Designing a minibinder against a Luteimonas DUF4426 domain-containing protein

Target: MTEHTIAPRRRSALFGLALVVTLAACGNGPAPSPPPNAVEPPAELRDGDRVLRASLVPAGVVGAAMARTYGIDREAAGMVLVISLRAGPDEASLPARVEARASDLLGRGQPIALREVRSDGYIDYVGTLRVKPPETLSFDINVEAAGAAPMTLRFSRDILP

Starting binder: MRRRLTYREREEEARRIVRELVESGRVRAEDAEAILRHVRPLIGFSPEPVEAIVEDFVREHFG

In silico complex, binder last:
Amino acid sequence: MTEHTIAPRRRSALFGLALVVTLAACGNGPAPSPPPNAVEPPAELRDGDRVLRASLVPAGVVGAAMARTYGIDREAAGMVLVISLRAGPDEASLPARVEARASDLLGRGQPIALREVRSDGYIDYVGTLRVKPPETLSFDINVEAAGAAPMTLRFSRDILP
Amino acid sequence: MRRRLTYREREEEARRIVRELVESGRVRAEDAEAILRHVRPLIGFSPEPVEAIVEDFVREHFG
């Protein structure tokens, strides 16, 4: 019955259902599967030797050191958006003006406040957004570096509990 | 400073690290793909070493 508190042992009988978000008991074997959003690679747009990437992750999966560097409150419920513009064969970071918006399925958009973070030669643009899972969001990322044509990266994510 | 790794190079390093974790018995072979999928959005944007990112994720979710 105690393993029953994780009714989730029964989740293997429900394997393949989108309801497999549970806390795992420590100590024997693997924890339950991580959230589905983490299976998505960064969204990417290339233009010549420039690459624009955007990654969306739950705040809770950001490690403590990264959270400190990016100024993220890991205890907040929400998602973290990280955007970078890089160029050349070594993917050197480029500073840019970056704007981001997220829209829900009803077309209600919200701007995402971004901070520029520079650390160890990297330049990233970091923002957070509150979500109420389950939720599907469309992202529009607009980037303009000095002396270059603007870039627009669009992608969608399904955010599950 | 030091040579910056591209996203692809960091992704390859992550694959190597997960393979080593499987070979040492710290991670089950059937979990390797899921681990890699979850660290992929993290490894391209952080100055944190890839090994630290993978180890922290595994410890928190597969430890």
């Amino acid at each position: 019955m105690t393993e029953h508190t994780i009714a989730p042992r029964r989740r293997s009988a429900l394997f393949g259902l989108a309801l497999v978000v549970t806390l795992a008991a420590c100590g024997n074997g693997p924890a339950p599967s991580p959230p589905p959003n983490a299976v998505e690679p960064p969204a990417e747009l290339r233009d010549g030797d420039r690459v624009l990437r955007a990654s969306l992750v739950p705040a809770g999966v950001v490690g403590a050191a990264m959270a400190r560097t990016y100024g993220i409150d890991r205890e907040a419920a929400g998602m973290v958006l990280v955007i970078s513009l890089r160029a050349g064969p070594d993917e050197a970071s480029l500073p840019a003006r970056v704007e981001a918006r997220a829209s829900d399925l009803l077309g209600r958009g919200q701007p995402i406040a971004l901070r520029e973070v520079r650390s160890d030669g990297y330049i990233d643009y970091v923002g957070t957004l509150r979500v109420k899972p389950p939720e599907t969001l469309s992202f529009d990322i607009n980037v303009e570096a000095a002396g270059a044509a603007p870039m627009t990266l669009r992608f969608s994510r399904d955010i599950l509990p | 400073m030091r040579r910056r790794l591209t996203y692809r190079e960091r992704e390859e390093e992550a694959r190597r690290i997960v393979r080593e974790l499987v070979e040492s018995g710290r991670v089950r072979a059937e979990d390797a793909e899921a681990i890699l999928r979850h660290v992929r959005p993290l490894i391209g944007f952080s100055p944190e070493p890839v090994e630290a990112i993978v180890e922290d994720f595994v410890r928190e979710h597969f430890g």

All structures here, and all judgments of whether binding rises, falls or holds, are computed rather than measured.

Design 1 makes Thr6→Ser and Arg40→Ala in the starting binder, our first parent (the best design so far). Thr6 touches target Asp90 and Glu91, and Arg40 touches target Pro41. Is binding stronger, weaker or unchanged?

Prediction: Much weaker. Neither smaller residue keeps a steady contact, and the binder sits differently. Either loss could be responsible.

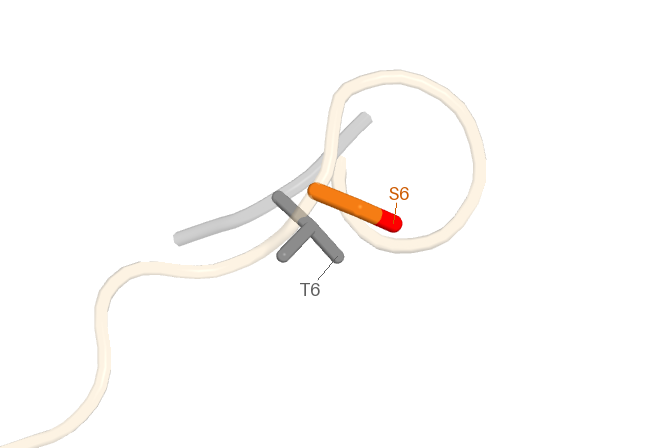
Thr6→Ser with the old binder overlaid on the new pose, old side chain gray and new orange; target residues, blue in other close-ups, are too distant to appear. Only one of the repeated predictions is pictured each time, with dashes for its possible hydrogen bonds; some don't hold up in repeat predictions, and the text doesn't count them.

Design 2 makes Arg4→Asn and Leu42→Ile. Arg4 touches target Gly121 and Tyr122, and Leu42 touches target Val57 and Met66. Does the grip tighten or loosen?

Prediction: It loosens greatly. The pose changes, Asn4 only grazes target Arg46, and Ile42 has no steady partner.

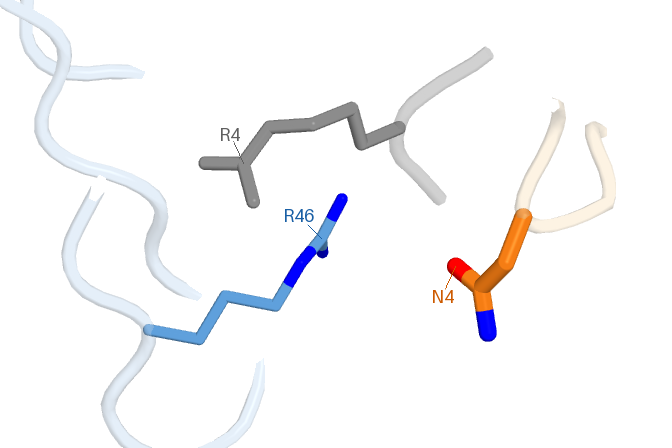
Arg4→Asn near target Arg46, with the old binder overlaid on the new pose.

Design 3 makes Phe45→Asn. This loop phenylalanine lies against target strand residues including Arg53, Ser55 and Val82. Is the hold reduced?

Prediction: Yes, sharply. Asn45 hydrogen-bonds to target Ser55 and Ser84, which apparently cannot replace the ring's broad packing.

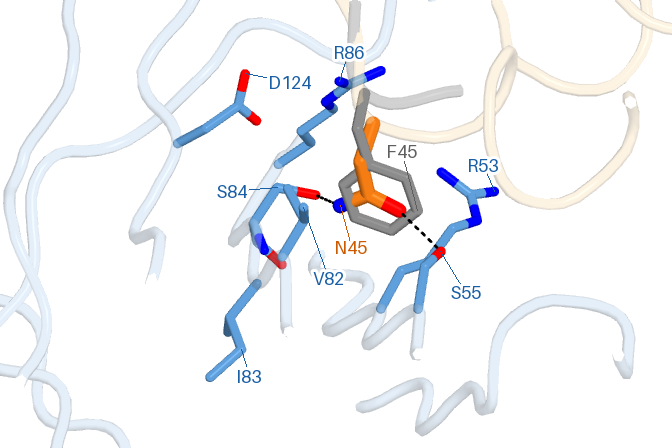
Phe45→Asn near target Ser55, Val82 and Ser84.

Design 4 makes Leu5→Phe and Glu48→Phe. Leu5 grazes target Tyr122, and Glu48 grazes target Ala65 and Met66. Does it bind better than the parent?

Prediction: No, they are about on par. Phe48 rests against target Met66, Thr69 and Tyr70, but the pose shifts and Leu42 loses target Met66, perhaps offsetting the gain. The parent stays.

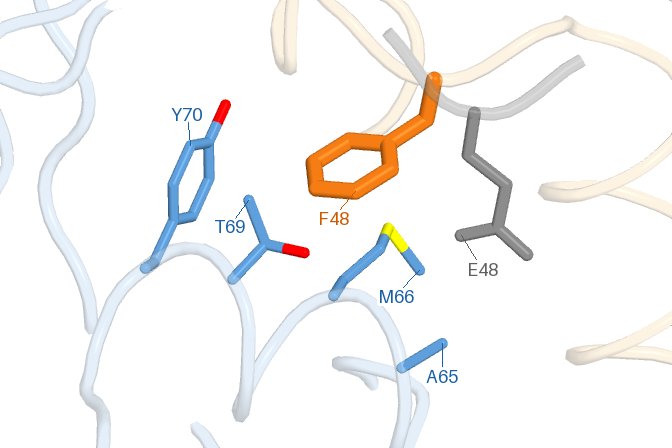
Glu48→Phe near target Met66, Thr69 and Tyr70.

Design 5 makes Phe45→Tyr, adding a hydroxyl to the ring on the target's strands. Does binding suffer?

Prediction: No, it holds roughly steady. Tyr45 keeps much of the packing and hydrogen-bonds to target Ala54 and Ser55, which may accommodate its hydroxyl. The parent keeps Phe45.

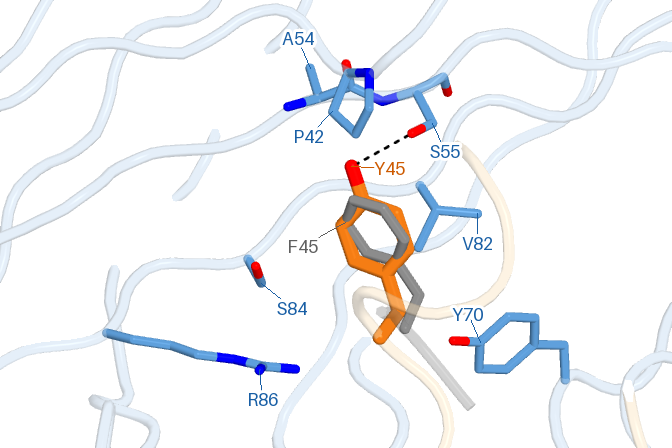
Phe45→Tyr near target Ala54, Ser55 and Val82.

Design 6 makes Arg4→Gln and Pro47→Asn. Arg4 contacts target Gly121 and Tyr122, and Pro47 contacts target Asp120 and Tyr122. Stronger, weaker or no change?

Prediction: Stronger, and this becomes the parent. Gln4 adds hydrogen bonds to target Arg86 and Ser93, and Asn47 to target Tyr70, Val117, Ser119 and Asp124. Binder Phe45 now occupies a hydrophobic patch of target Val57, Met66, Tyr70, Val80 and Val82. Both bonding and repacking may help, and neither substitution can be credited alone.

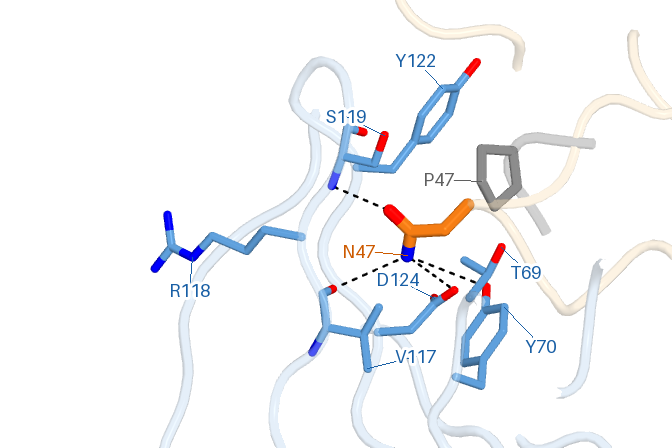
Pro47→Asn near target Tyr70, Ser119 and Asp124.

Design 7 makes Arg3→Phe and Phe45→Tyr. Arg3 forms a salt bridge with target Asp90, and Phe45 sits in the hydrophobic patch. Does the grip tighten or loosen?

Prediction: It loosens greatly. The salt bridge disappears, Tyr45 turns toward target Ser55 and Ser84, and binder Ser46 loses hydrogen bonds. Each may contribute.

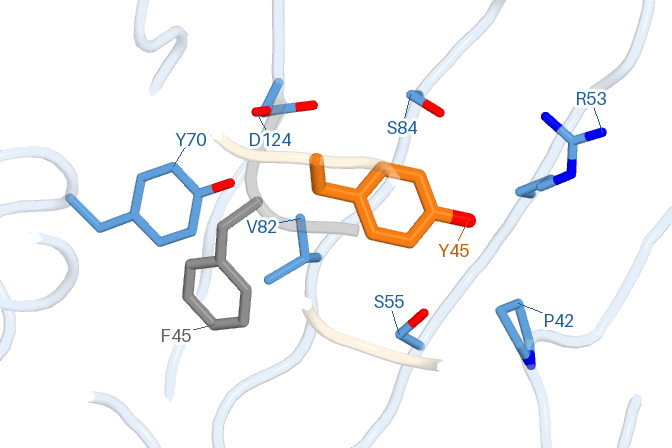
Phe45→Tyr near target Arg53, Ser55 and Ser84.

Design 8 makes Met1→Asn and Glu48→Phe. Met1 grazes target Asp120 and Gly121, while Glu48 touches target Met66 and hydrogen-bonds to target Thr69. Is the hold reduced?

Prediction: Yes, severely. The binder cannot be placed reliably, so contacts offer no explanation.

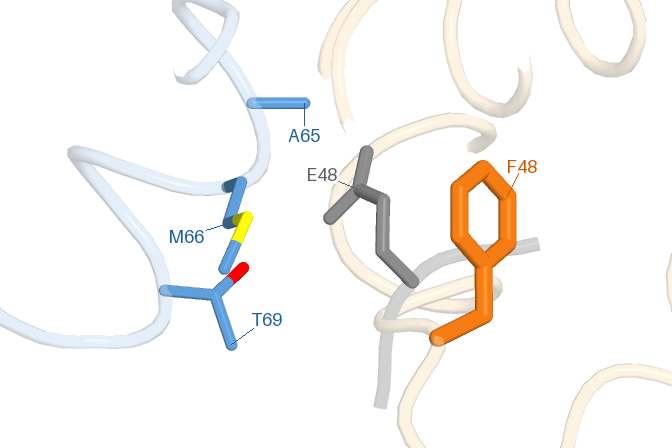
Glu48→Phe with target Ala65, Met66 and Thr69.

Design 9 makes Phe45→Tyr alone, this time starting from the hydrophobic patch. Is it a better binder than the parent?

Prediction: No, far poorer. Tyr45 leaves target Val57, Met66 and Val80, and binder Ser46 loses hydrogen bonds to target Tyr70 and Asp124. The hydroxyl, tolerated in the starting arrangement, probably suits this nonpolar site poorly.

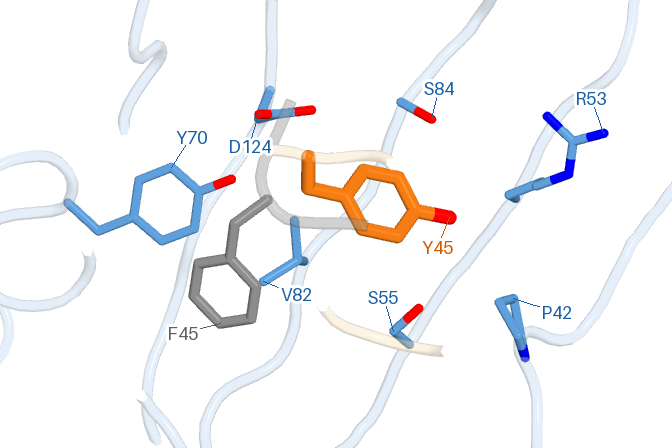
Phe45→Tyr near target Ser55, Val82 and Asp124.

Design 10 makes two helix substitutions, Arg37→Lys and Ile53→Leu. Arg37 grazes target Val39, and Ile53 rests on target Met66. Does binding suffer?

Prediction: Yes, it suffers. Both replacements keep the same partners, leaving the loss unexplained.

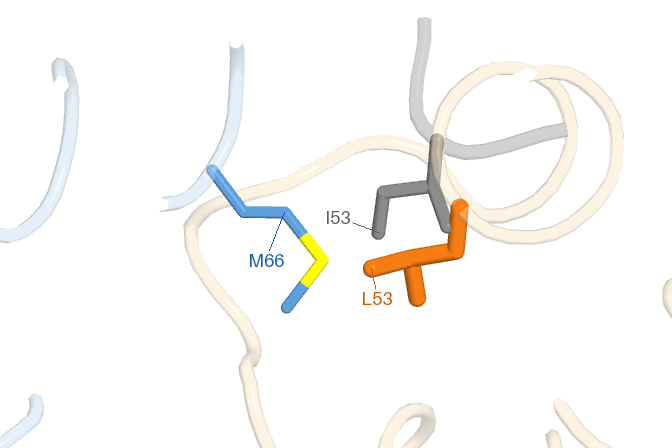
Ile53→Leu beside target Met66.

Design 11 makes His38→Leu and Gly44→Ala in the second helix. His38 touches target Val39, and Gly44 grazes target Ser55, Val82 and Asp124. Stronger, weaker or no change?

Prediction: Stronger, and both carry forward. Contacts change little. Leucine may suit the nonpolar valine better, or alanine may steady the helix.

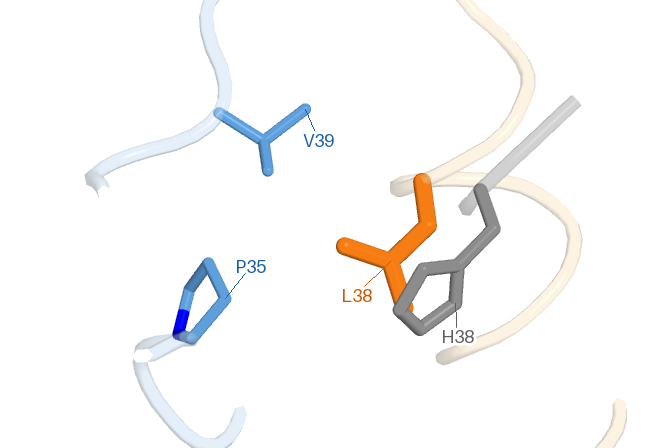
His38→Leu near target Pro35 and Val39.

Design 12 makes Leu38→Ile and Phe45→Tyr. Leu38 touches target Val39, and Phe45 occupies the hydrophobic patch. Does the grip tighten or loosen?

Prediction: It loosens greatly. Ile38 switches to target Val61. Tyr45 stays in the patch, where burying its hydroxyl could be costly, though Ile38 may share the blame.

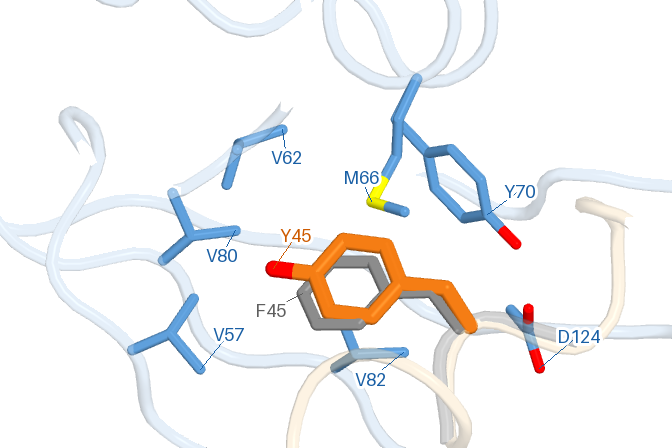
Phe45→Tyr among target Val57, Met66, Tyr70, Val80 and Val82.

Design 13 makes Glu48→Val. This loop glutamate touches target Ala65 and Met66 and hydrogen-bonds to target Thr69. Is the hold reduced?

Prediction: No, it becomes firmer, giving a new parent. Val48 nestles against target Ala65, Met66, Thr69 and Tyr70, and binder Asp56 gains contacts with target Gly63 and Ala64. A compact, uncharged side chain probably fits this largely nonpolar helix face better.

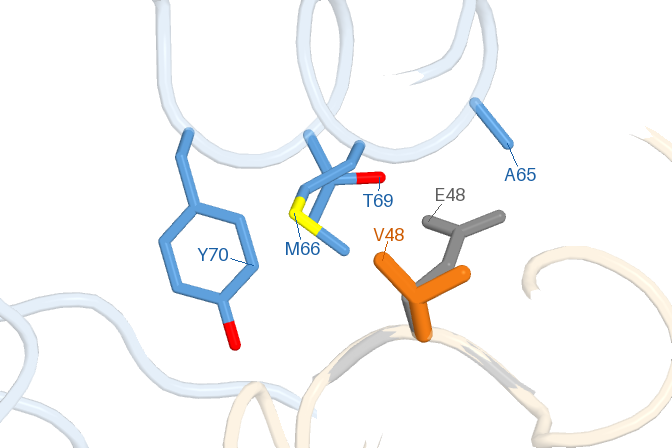
Glu48→Val against target Ala65, Met66, Thr69 and Tyr70.

Design 14 makes Leu38→Ala and Asn47→Asp. Leu38 now touches target Pro34, and Asn47 hydrogen-bonds to target Tyr70, Val117, Ser119 and Asp124. Does it outdo the parent?

Prediction: No, it binds more poorly. Ala38 hardly reaches the target. Asp47 loses most of those bonds and puts a negative charge beside target Asp124, likely causing repulsion.

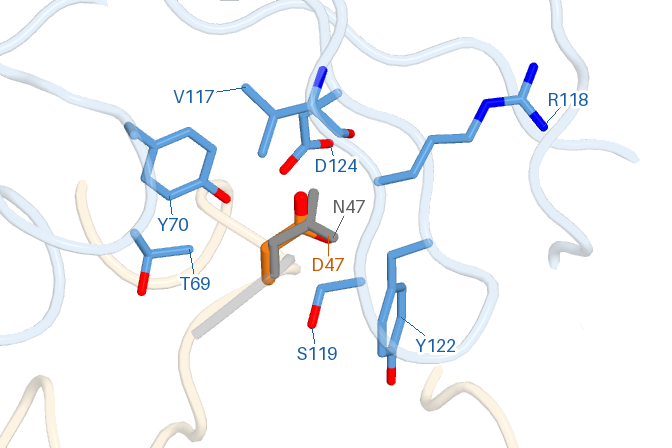
Asn47→Asp near target Tyr70, Ser119 and Asp124.

Design 15 makes Ile53→Tyr, where the binder's third helix meets target Met66. Does binding suffer?

Prediction: Yes, badly. Tyr53 still touches that methionine, but binder Asn47 loses a hydrogen bond to target Tyr70. The larger ring may disturb the neighboring loop.

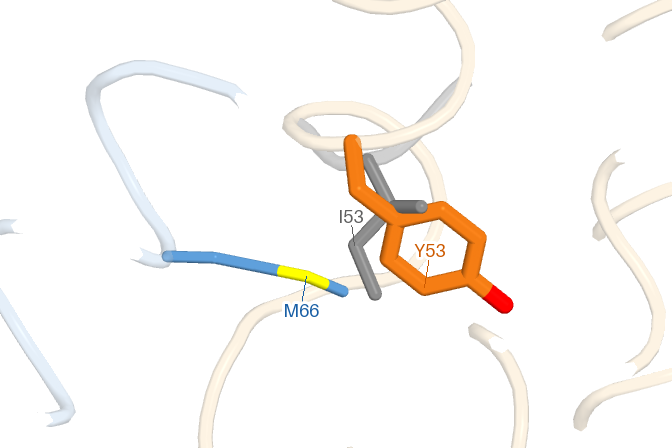
Ile53→Tyr beside target Met66.

Design 16 makes Phe45→Tyr and Val48→Arg. Both old residues touch target Met66 and Tyr70. Stronger, weaker or no change?

Prediction: Much weaker. No dependable pose emerges, so it is only a guess that this nonpolar surface rejects the added hydroxyl and charge.

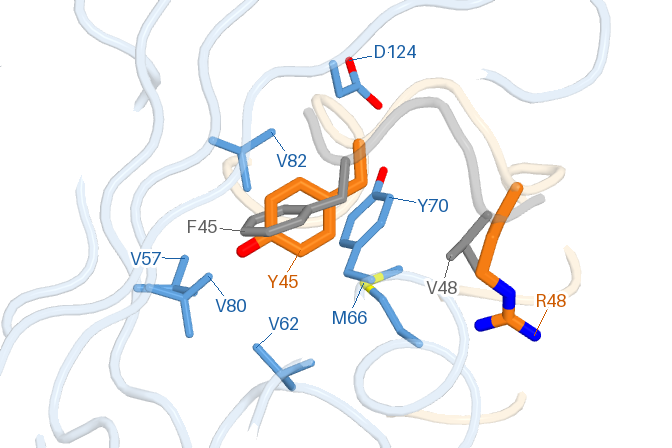
Phe45→Tyr and Val48→Arg with target Val57, Met66 and Tyr70.

Design 17 makes Arg28→Tyr and Phe45→Glu. Arg28 has no steady target partner, and Phe45 fills the hydrophobic patch. Does the grip tighten or loosen?

Prediction: It loosens greatly. Tyr28 also lacks a partner. Glu45 abandons most of the patch and approaches the like-charged target Asp124, making it the likelier cause.

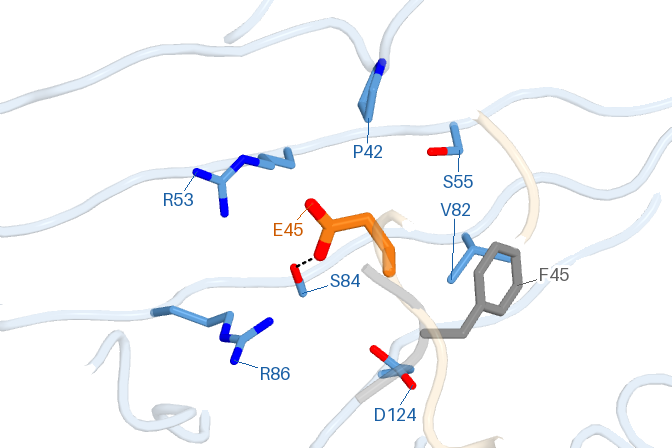
Phe45→Glu near target Arg53, Val82 and Asp124.

Design 18 makes Leu38→Ala and Glu60→Gln. Leu38 touches target Pro34, and Glu60 forms a salt bridge with target Arg74. Is the hold reduced?

Prediction: No, it is about the same, and the parent stays. Ala38 only brushes the target, while Gln60 hydrogen-bonds to the backbone of target Gly60. This suggests that the salt bridge is replaceable and that Asp47 drives the loss in design 14.

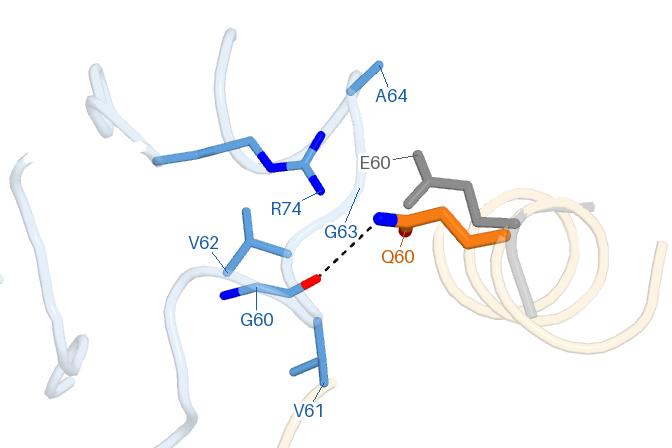
Glu60→Gln near target Gly60 and Arg74.

Design 19 makes Ala52→Leu in the third helix, where Ala52 grazes target Ala65. Is it a better binder than the parent?

Prediction: No, they are about on par, so Ala52 stays. Leu52 makes fuller contact with target Ala65, apparently to little effect.

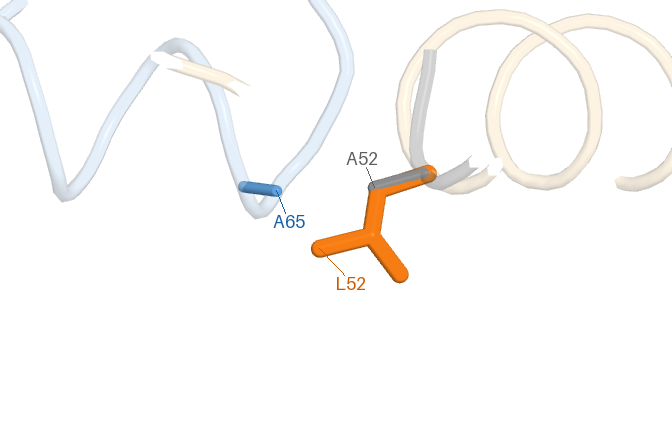
Ala52→Leu beside target Ala65.

The best overall is design 13, predicted to bind far better than the start. It carries Arg4→Gln, His38→Leu, Gly44→Ala, Pro47→Asn and Glu48→Val.

Final binder: MRRQLTYREREEEARRIVRELVESGRVRAEDAEAILRLVRPLIAFSNVPVEAIVEDFVREHFG

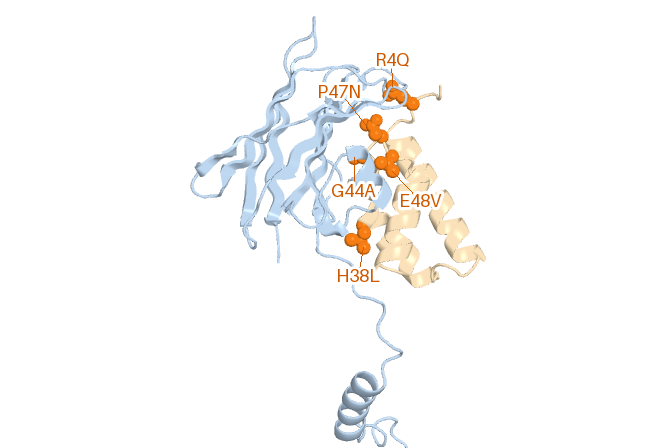
The final complex, with the target pale blue, the binder pale orange and side chains that differ from the start as orange spheres.

Against this target, the predictions favor an interface centered on the binder's loop at positions 45 to 48. Position 45 wants phenylalanine against target Val57, Met66, Tyr70, Val80 and Val82. Position 47 suits a neutral hydrogen-bonding asparagine beside target Ser119 and Asp124, and position 48 a compact, nonpolar valine against the target helix. Nearby, isoleucine is favored at 53. Binder Gln4, Leu38 and Ala44 belong to favorable pairs, though their individual worth is uncertain.

The predictions disfavor polar or charged residues at 45, including tyrosine once the ring occupies the hydrophobic patch, along with negative charge at 47 and a bulky tyrosine at 53. Paired substitutions also suggest caution with arginine at 48 and with removing the contacts of binder Arg3, Thr6, Arg40 and Leu42.